The target was the bacterial enamine deaminase RidA, a member of a widespread family that clears reactive enamine and imine intermediates. The site posed a mixed chemical problem. A short helix, Ser12 to Tyr17, offered greasy Leu13 beside polar Ser12 and acidic Glu14. Next to it ran a loop, Phe8 to Thr11, with exposed backbone that could accept polar partners. Ile37 to Gly41 formed one edge, and Arg112 and Trp115 another. A binder had to cover the greasy patches without leaving the polar groups unsatisfied.

Structures and outcomes alike were computed, not measured, and any of these predictions could be mistaken.

Target sequence: MKEKKWVFSGTSLESAYGYSRAIRQGDRIVVSGCAPIEADGSSRPDAAGQAARCFEIIRQAITDLGGRTDDIIRTRLYLTSRDDLDAVMRVHKEWVGEAKPTCSAIIAELARPEWKVEIEAEAVCIPE

The binder was a 63-residue helical miniprotein, and this starting sequence was the first template: NNLFEFFYSPDFMKEEYQLVGQLKEKGVSQERMQEVSQEFAERARGMSAEEMKALVEELAAAQ

The predicted pose of the binder on its target:
Amino acid sequence: MKEKKWVFSGTSLESAYGYSRAIRQGDRIVVSGCAPIEADGSSRPDAAGQAARCFEIIRQAITDLGGRTDDIIRTRLYLTSRDDLDAVMRVHKEWVGEAKPTCSAIIAELARPEWKVEIEAEAVCIPE
Amino acid sequence: NNLFEFFYSPDFMKEEYQLVGQLKEKGVSQERMQEVSQEFAERARGMSAEEMKALVEELAAAQ
Repeated sequence: MKEKKWVFSGTSLESAYGYSRAIRQGDRIVVSGCAPIEADGSSRPDAAGQAARCFEIIRQAITDLGGRTDDIIRTRLYLTSRDDLDAVMRVHKEWVGEAKPTCSAIIAELARPEWKVEIEAEAVCIPE
Repeated sequence: NNLFEFFYSPDFMKEEYQLVGQLKEKGVSQERMQEVSQEFAERARGMSAEEMKALVEELAAAQ
């Protein structure tokens, strides 16, 4: 059985509710939905900027677990408005388009009113 | 008295993210970061934004 490895964002919310930023077990990495939170706790005003931030966080979590963005096999995009879909999907292509992951886009409310997008991902690392 | 409202309040998020950023810059382990952020959250309840900022500086400097 392969050991589990965790990555935490470091915020107290993770401890309070018992979740992590990402987990790797074997070759598989799963990344929690990443809200588009900048280093100072703010969020960019536009959906494309928020999506880019979500991917930055996803990439860092995957890298911290020894993976690469090319290893991503699935993305799920949660948007609060259909009007933002084109802009967000263009960012998706820029960040993970070479990986060509399976993708779902869902319209839903998010936990904070300023968040326009949240993204989760799964990756499978290819052994060398 | 919803804990999500506290954890997601603008002042708390701003200051907790400042704390986390400083801990990462100092190379603090993930386990230690969880301990420090838990202490921050417990002590920050009822604080003003200025008091939280001072607490961030105290906790980060102690690491």

## Tyr17 and Ala41

The first variant carried two substitutions, Tyr17 to Phe on helix 2 and Ala41 to Arg on helix 3. Applied to this binder, the pair was predicted to be strongly detrimental to binding the target. The template's Tyr17 packed on the target's Thr11, Ile37, Ala39 and Gly41; Phe17 lost Ala39. Arg41 gained a hydrogen bond to Ser12, but binder Phe4 and Phe7 lost packing on the target's helix. Losing the tyrosine's polar hydroxyl may have hurt, though the pair can't be separated. The template stayed.

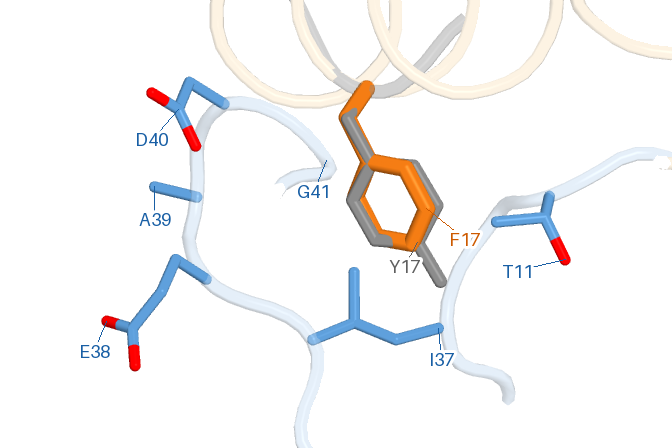
Tyr17 to Phe, with the old side chain in gray, the new one in orange and target residues, including Thr11, Ile37 and Gly41, in blue. The close-ups each come from a single predicted structure, whose polar contacts are dashed; the text follows the consensus of the predictions, so the two can differ.

## Gln30 and Gln34

Next came Gln30 to Arg and Gln34 to Met, both on helix 3. Relative to the template, this variant's interaction with the target was predicted to be much weaker. The Gln30 side chain had hydrogen-bonded to the backbone of the target's Trp6 and Phe8; Arg30 kept only the Phe8 bond. Met34 still packed on Phe8, as Gln34 had. A charged arginine may simply have suited this spot less well than a neutral amide. The template was unchanged.

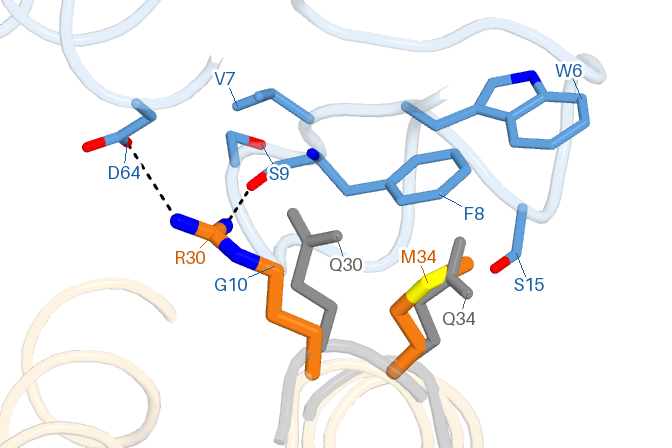
Gln30 to Arg and Gln34 to Met, beside the target's Trp6, Val7 and Phe8.

## Phe7 and Gln34

This variant combined Phe7 to Leu on helix 1 with Gln34 to Leu on helix 3. Its affinity for the target was predicted to increase. Phe7 had packed on the target's Ser12, Leu13, Ala16 and Tyr17, whereas Leu7 kept only Leu13. Leu34 held Phe8 and added Gly10. Elsewhere, Phe4 gained a backbone hydrogen bond to the target's Tyr17. An apolar side chain probably suited Phe8 better than a polar one, but the smaller residue at position 7 may have contributed too. Both substitutions entered the template.

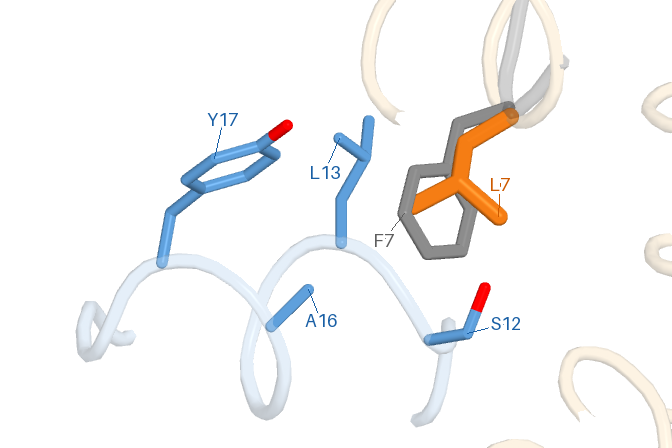
Phe7 to Leu, facing the target's Ser12, Leu13, Ala16 and Tyr17.

## Phe4 and Ser37

Here Phe4 became Tyr on helix 1, and Ser37 became Ala on helix 3. Per the model, the variant appeared to compromise binding. Tyr4 kept Phe4's contacts with the target's Tyr17. Ala37 still packed on Thr11 and Ser12, but the serine's side-chain hydrogen bonds to the backbone of Gly10 and Ser12 were gone. Alanine has no hydroxyl to replace them, which is a likely reason for the loss. Neither substitution was kept.

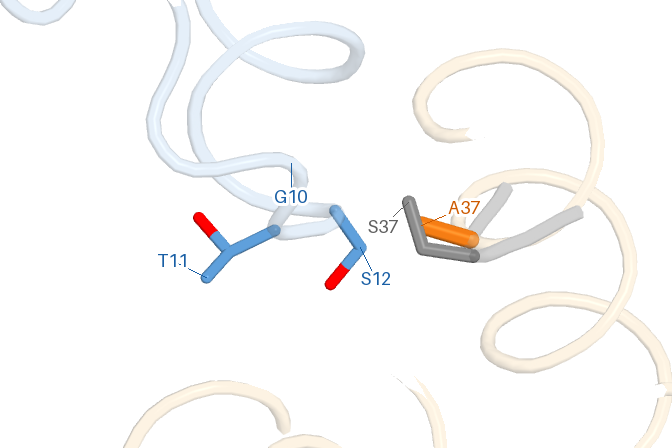
Ser37 to Ala, beside the target's Gly10, Thr11 and Ser12.

## Tyr8, Lys24 and Leu34

Three substitutions came together: Tyr8 to Asn on helix 1, Lys24 to Arg on helix 2 and Leu34 to Glu on helix 3. The variant was thought, on prediction, to leave this binder less able to bind the target. Tyr8 had packed on the target's Leu13, Ala111, Arg112 and Trp115; Asn8 kept only its backbone hydrogen bond to Arg112. Arg24 gained a hydrogen bond to the backbone of Ser9. Glu34 lost Gly10 and sat near Glu14, where like charges would be expected to repel. The template carried on as before.

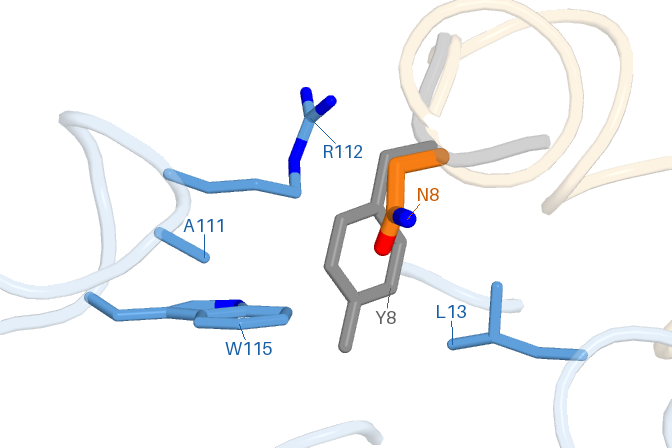
Tyr8 to Asn, beside the target's Leu13, Ala111, Arg112 and Trp115.

## Phe4 and Ser37 again

The same two positions returned with Phe4 to Met and Ser37 to Thr. Applied to this binder, the pair was predicted to be beneficial for binding the target. Met4 kept its contacts with the target's Tyr17 and added Leu13. Thr37 kept the hydrogen bond to the backbone of Gly10, lost the one to Ser12, and packed on Gly10 as well as Thr11 and Ser12. Threonine retains serine's hydroxyl and adds a methyl group, which may explain part of the gain. Both substitutions joined the template.

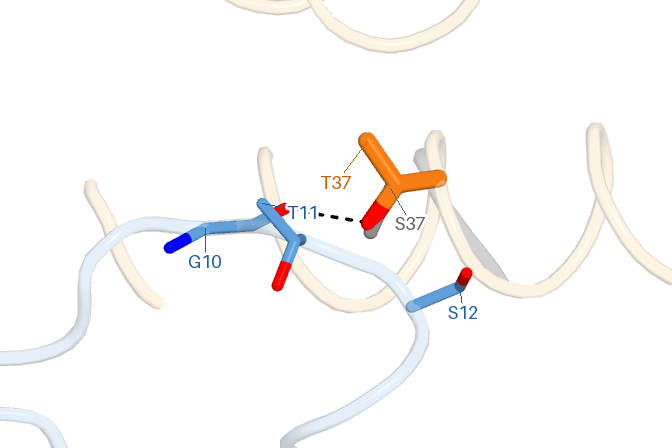
Ser37 to Thr, beside the target's Gly10, Thr11 and Ser12.

## Leu34 and Thr37

On helix 3, Leu34 became Gly and Thr37 became Ala. Relative to the template, the variant was predicted to make the interaction with the target weaker. Leu34 had packed on Phe8 and Gly10; Gly34 made no steady contact. Ala37 lost the hydrogen bond to Gly10's backbone and kept its packing on Thr11 and Ser12. Glycine has no side chain to cover Phe8, so a loss there is unsurprising, but position 37 changed too. The template stood.

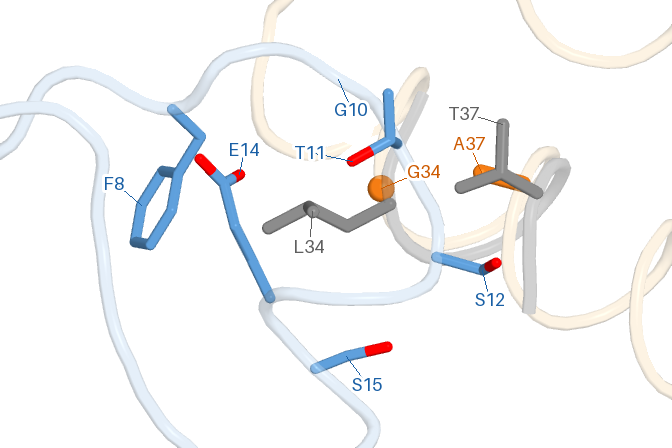
Leu34 to Gly and Thr37 to Ala, near the target's Phe8, Gly10, Thr11 and Ser12.

## Tyr8, Glu16 and Gln30

This variant joined Tyr8 to Phe on helix 1, Glu16 to Lys on helix 2 and Gln30 to Glu on helix 3. Its affinity for the target was predicted to fall sharply. No reliable arrangement of the complex emerged, so only the old contacts can guide us. Glu16 had hydrogen-bonded to Ser12's side chain and backbone, Gln30 to the backbone of Trp6 and Phe8, while Tyr8 covered Trp115. Two of the three substitutions altered charge at hydrogen-bonding positions, a plausible source of trouble. The template was retained.

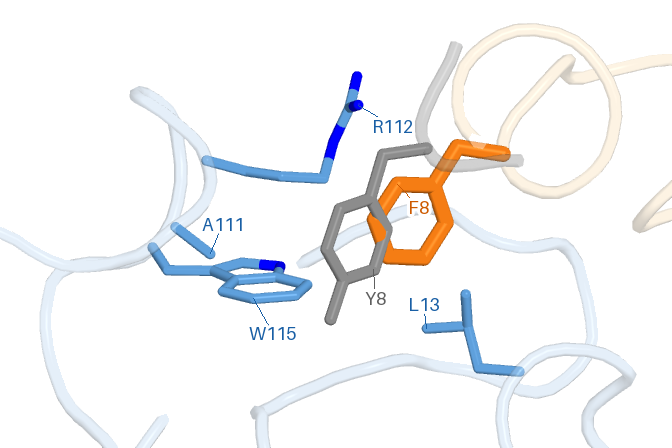
Tyr8 to Phe, beside the target's Leu13, Ala111, Arg112 and Trp115.

## Leu7 and Glu16

Leu7 to Val on helix 1 was paired with Glu16 to Val on helix 2. Per the model, the variant appeared to compromise binding severely, and again its pose could not be trusted. In the template, Leu7 packed on the target's Leu13, while Glu16 packed on Thr11 and Ser12 and hydrogen-bonded to Ser12. Valine's side chain cannot form hydrogen bonds, so Ser12 probably lost its partner. The template did not change.

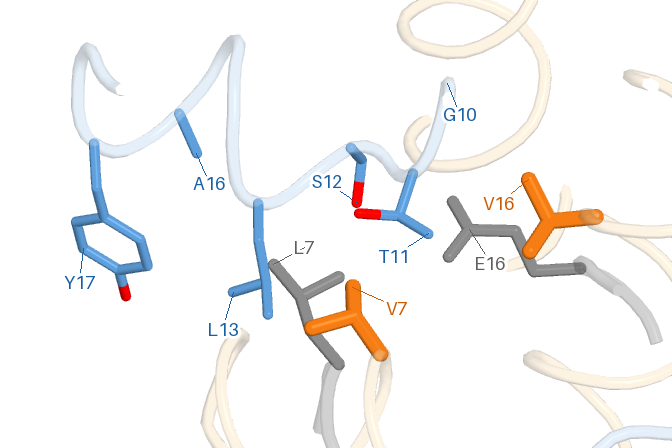
Leu7 to Val and Glu16 to Val, near the target's Thr11, Ser12, Leu13 and Tyr17.

## Glu16 and Met33

Glu16 changed once more, this time to Leu, along with Met33 to His on helix 3. The variant was thought, on prediction, to leave this binder far less able to bind the target. It too gave no dependable pose. Met33 had packed on Gly10, and Glu16 had held Ser12 as before. Leucine is larger than valine but equally unable to hydrogen-bond through its side chain, which fits the result without excluding a part for His33. The template remained.

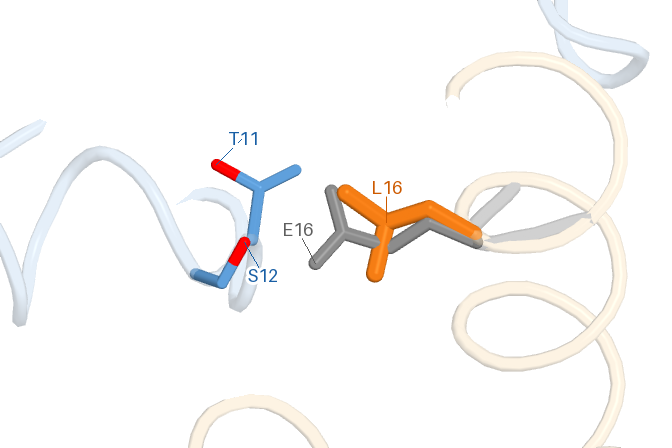
Glu16 to Leu, with the variant laid onto the earlier design's pose, beside the target's Thr11 and Ser12.

## Met4, Tyr17 and Leu34

Met4 to Val, Tyr17 to Leu and Leu34 to Phe arrived together, on helices 1, 2 and 3. Applied to this binder, they were predicted to be strongly detrimental to binding the target. Val4 kept only its packing on the target's Tyr17. Leu17 kept Ala39 but lost Thr11, Ile37, Asp40 and Gly41. Phe34 reached further, adding Glu14 and Ser15, yet Gln30 lost its hydrogen bonds to Trp6 and Phe8. Leucine lacks tyrosine's aromatic ring and hydroxyl, which may account for the thinner contact at 17. The template was kept.

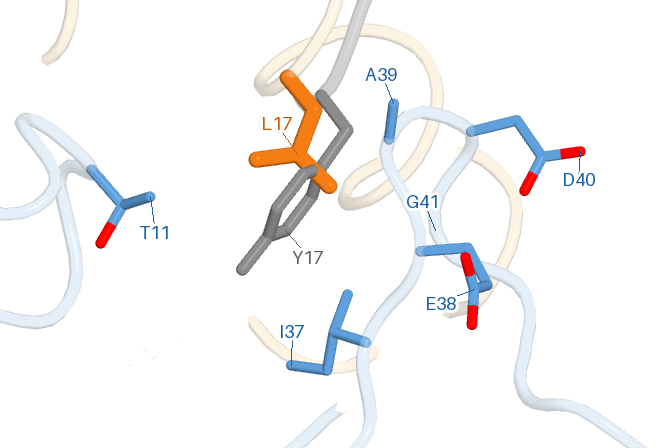
Tyr17 to Leu, beside the target's Thr11, Ile37, Ala39, Asp40 and Gly41.

## Tyr17, Gln30 and Leu34

The next three were Tyr17 to Arg on helix 2, with Gln30 to Ala and Leu34 to Met on helix 3. Relative to the template, the predicted interaction with the target was much weaker. Arg17 packed only on Ile37 and Ala39. Ala30 made no steady contact where Gln30 had hydrogen-bonded to two backbone groups. Met34 traded Gly10 for Ser15 while keeping Phe8. Alanine has no amide with which to replace those bonds, though Arg17 could be equally to blame. Nothing was carried forward.

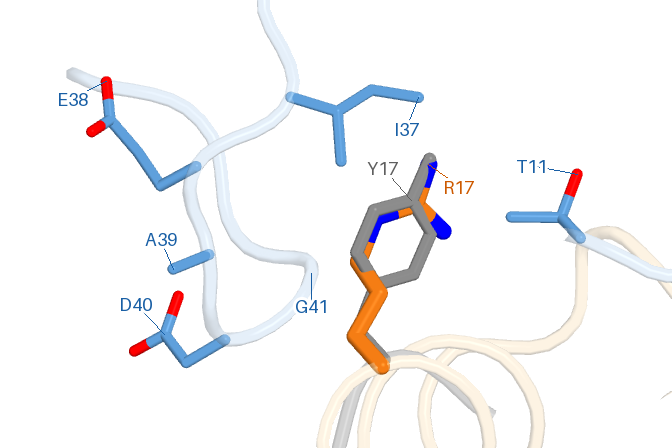
Tyr17 to Arg, beside the target's Thr11, Ile37, Ala39, Asp40 and Gly41.

## Gln30 and Thr37

On helix 3, Gln30 and Thr37 both became Ala. The variant's affinity for the target was predicted to decrease greatly. Ala30 again made no steady contact, and Ala37 lost the hydrogen bond to Gly10's backbone while still packing on Thr11 and Ser12. Two polar side chains had become apolar, and the loop's backbone probably missed them both. The template stayed in place.

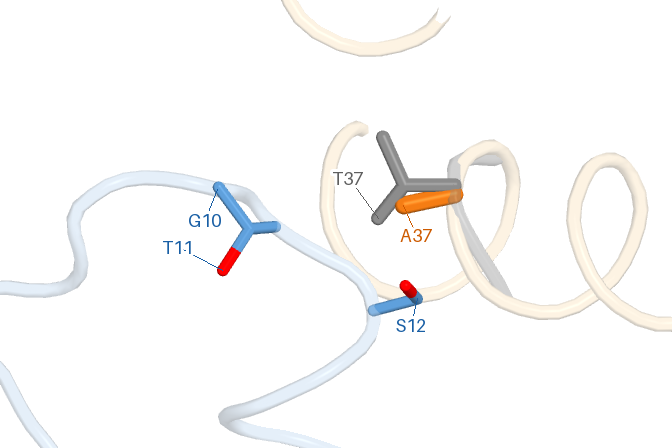
Thr37 to Ala, beside the target's Gly10, Thr11 and Ser12.

## Tyr8 and Leu34

Tyr8 to Asp on helix 1 was joined by Leu34 to Arg on helix 3. Per the model, the variant appeared to compromise binding. Asp8 kept the backbone hydrogen bond to Arg112 but none of Tyr8's packing. Arg34 held Phe8 and lost Gly10. Asp8 is small and charged, so it would be a poor cover for Trp115. Neither substitution entered the template.

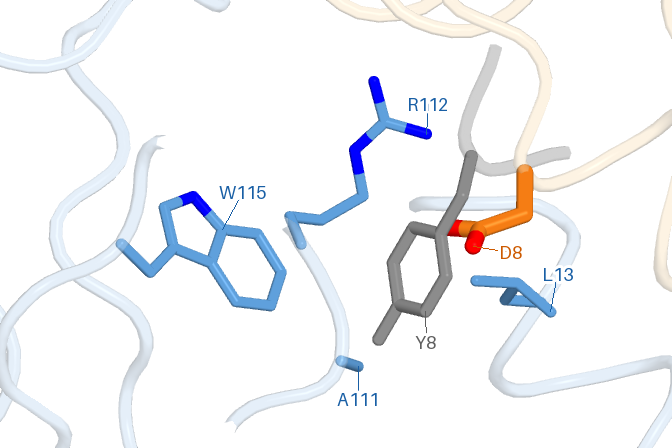
Tyr8 to Asp, beside the target's Leu13, Ala111, Arg112 and Trp115.

## Gln18, Val20 and Val56

This variant held Gln18 to Lys and Val20 to Ile on helix 2, plus Val56 to Ala on helix 4. It was thought, on prediction, to leave this binder better able to bind the target. Val20 had only grazed Ser9 and Gly10, while Ile20 packed on Gly10 and Thr11. Lys18 made only marginal contact, and position 56 touched nothing before or after. Isoleucine's extra bulk may have helped, but the contacts can't rule out the other two. All three were carried forward.

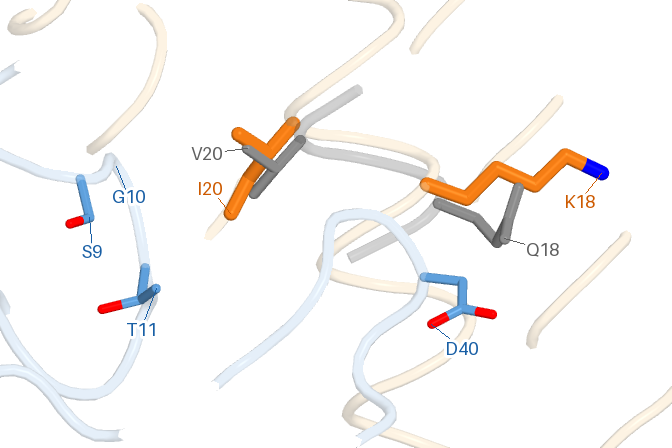
Gln18 to Lys and Val20 to Ile, near the target's Ser9, Gly10, Thr11 and Asp40.

## Gln30, Met33 and Leu34

Three helix 3 substitutions came last: Gln30 to Asn, Met33 to Leu and Leu34 to Ile. Applied to this binder, they were predicted to be detrimental to binding the target. Asn30 made no steady contact, so the bonds to Trp6 and Phe8 were lost. Leu33 packed on Gly10, and Ile34 kept Phe8 but not Gly10. Asparagine carries the same amide on a shorter side chain, which may not have reached. The template held.

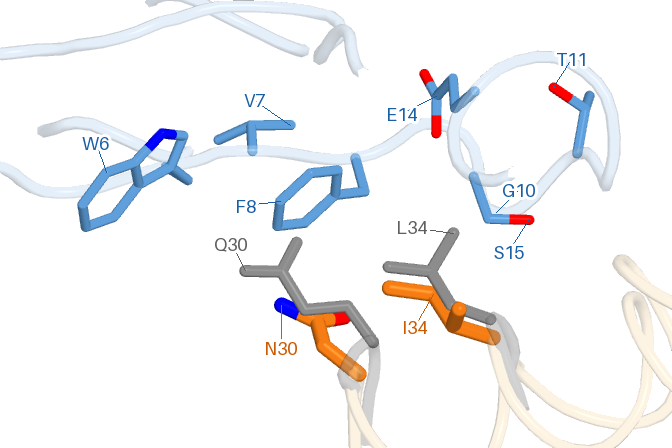
Gln30 to Asn and Leu34 to Ile, near the target's Trp6, Val7, Phe8 and Gly10.

## What this target wants

The overall best was therefore the variant with Lys18, Ile20 and Ala56, built on the earlier Met4, Leu7, Leu34 and Thr37. It was predicted to bind far better than the starting design.

Final sequence: NNLMEFLYSPDFMKEEYKLIGQLKEKGVSQERMLEVTQEFAERARGMSAEEMKALAEELAAAQ

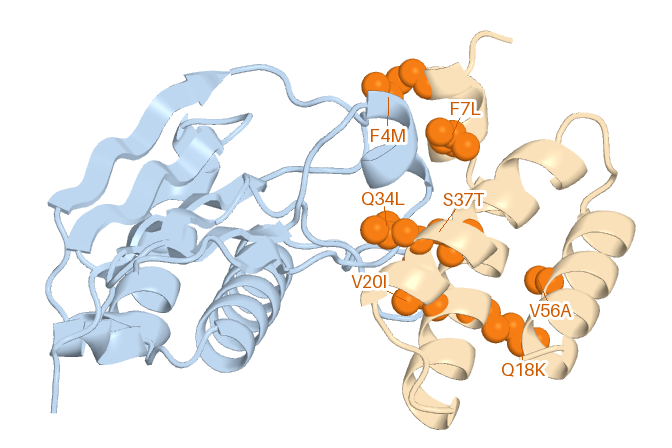
The whole final complex, with the target in pale blue, the binder in pale orange and side chains that differ from the start as orange spheres.

The predictions favored a greasy surface with a few well-placed polar groups. At position 30, they favored glutamine, for the backbone of Trp6 and Phe8; Arg, Glu, Ala and Asn all appeared in losing variants. Position 16 favored glutamate, facing Ser12, over Lys, Val or Leu. Tyrosine was favored at 17, against Thr11 and the Ile37 edge, and at 8, over Leu13, Arg112 and Trp115. Position 37 favored a small hydroxyl residue, with threonine in the best design and alanine in losing variants only.

Leucine at 34 suited Phe8 and Gly10; glycine, charged residues and other apolar choices there all came in losing variants. Met4, Leu7 and Ile20 completed the greasy cover. What to avoid, then, is charge against Phe8, and apolar replacements where the loop or Ser12 needs a hydrogen bond. Because every variant changed more than one residue, each of these lessons remains an inference, not an isolated effect.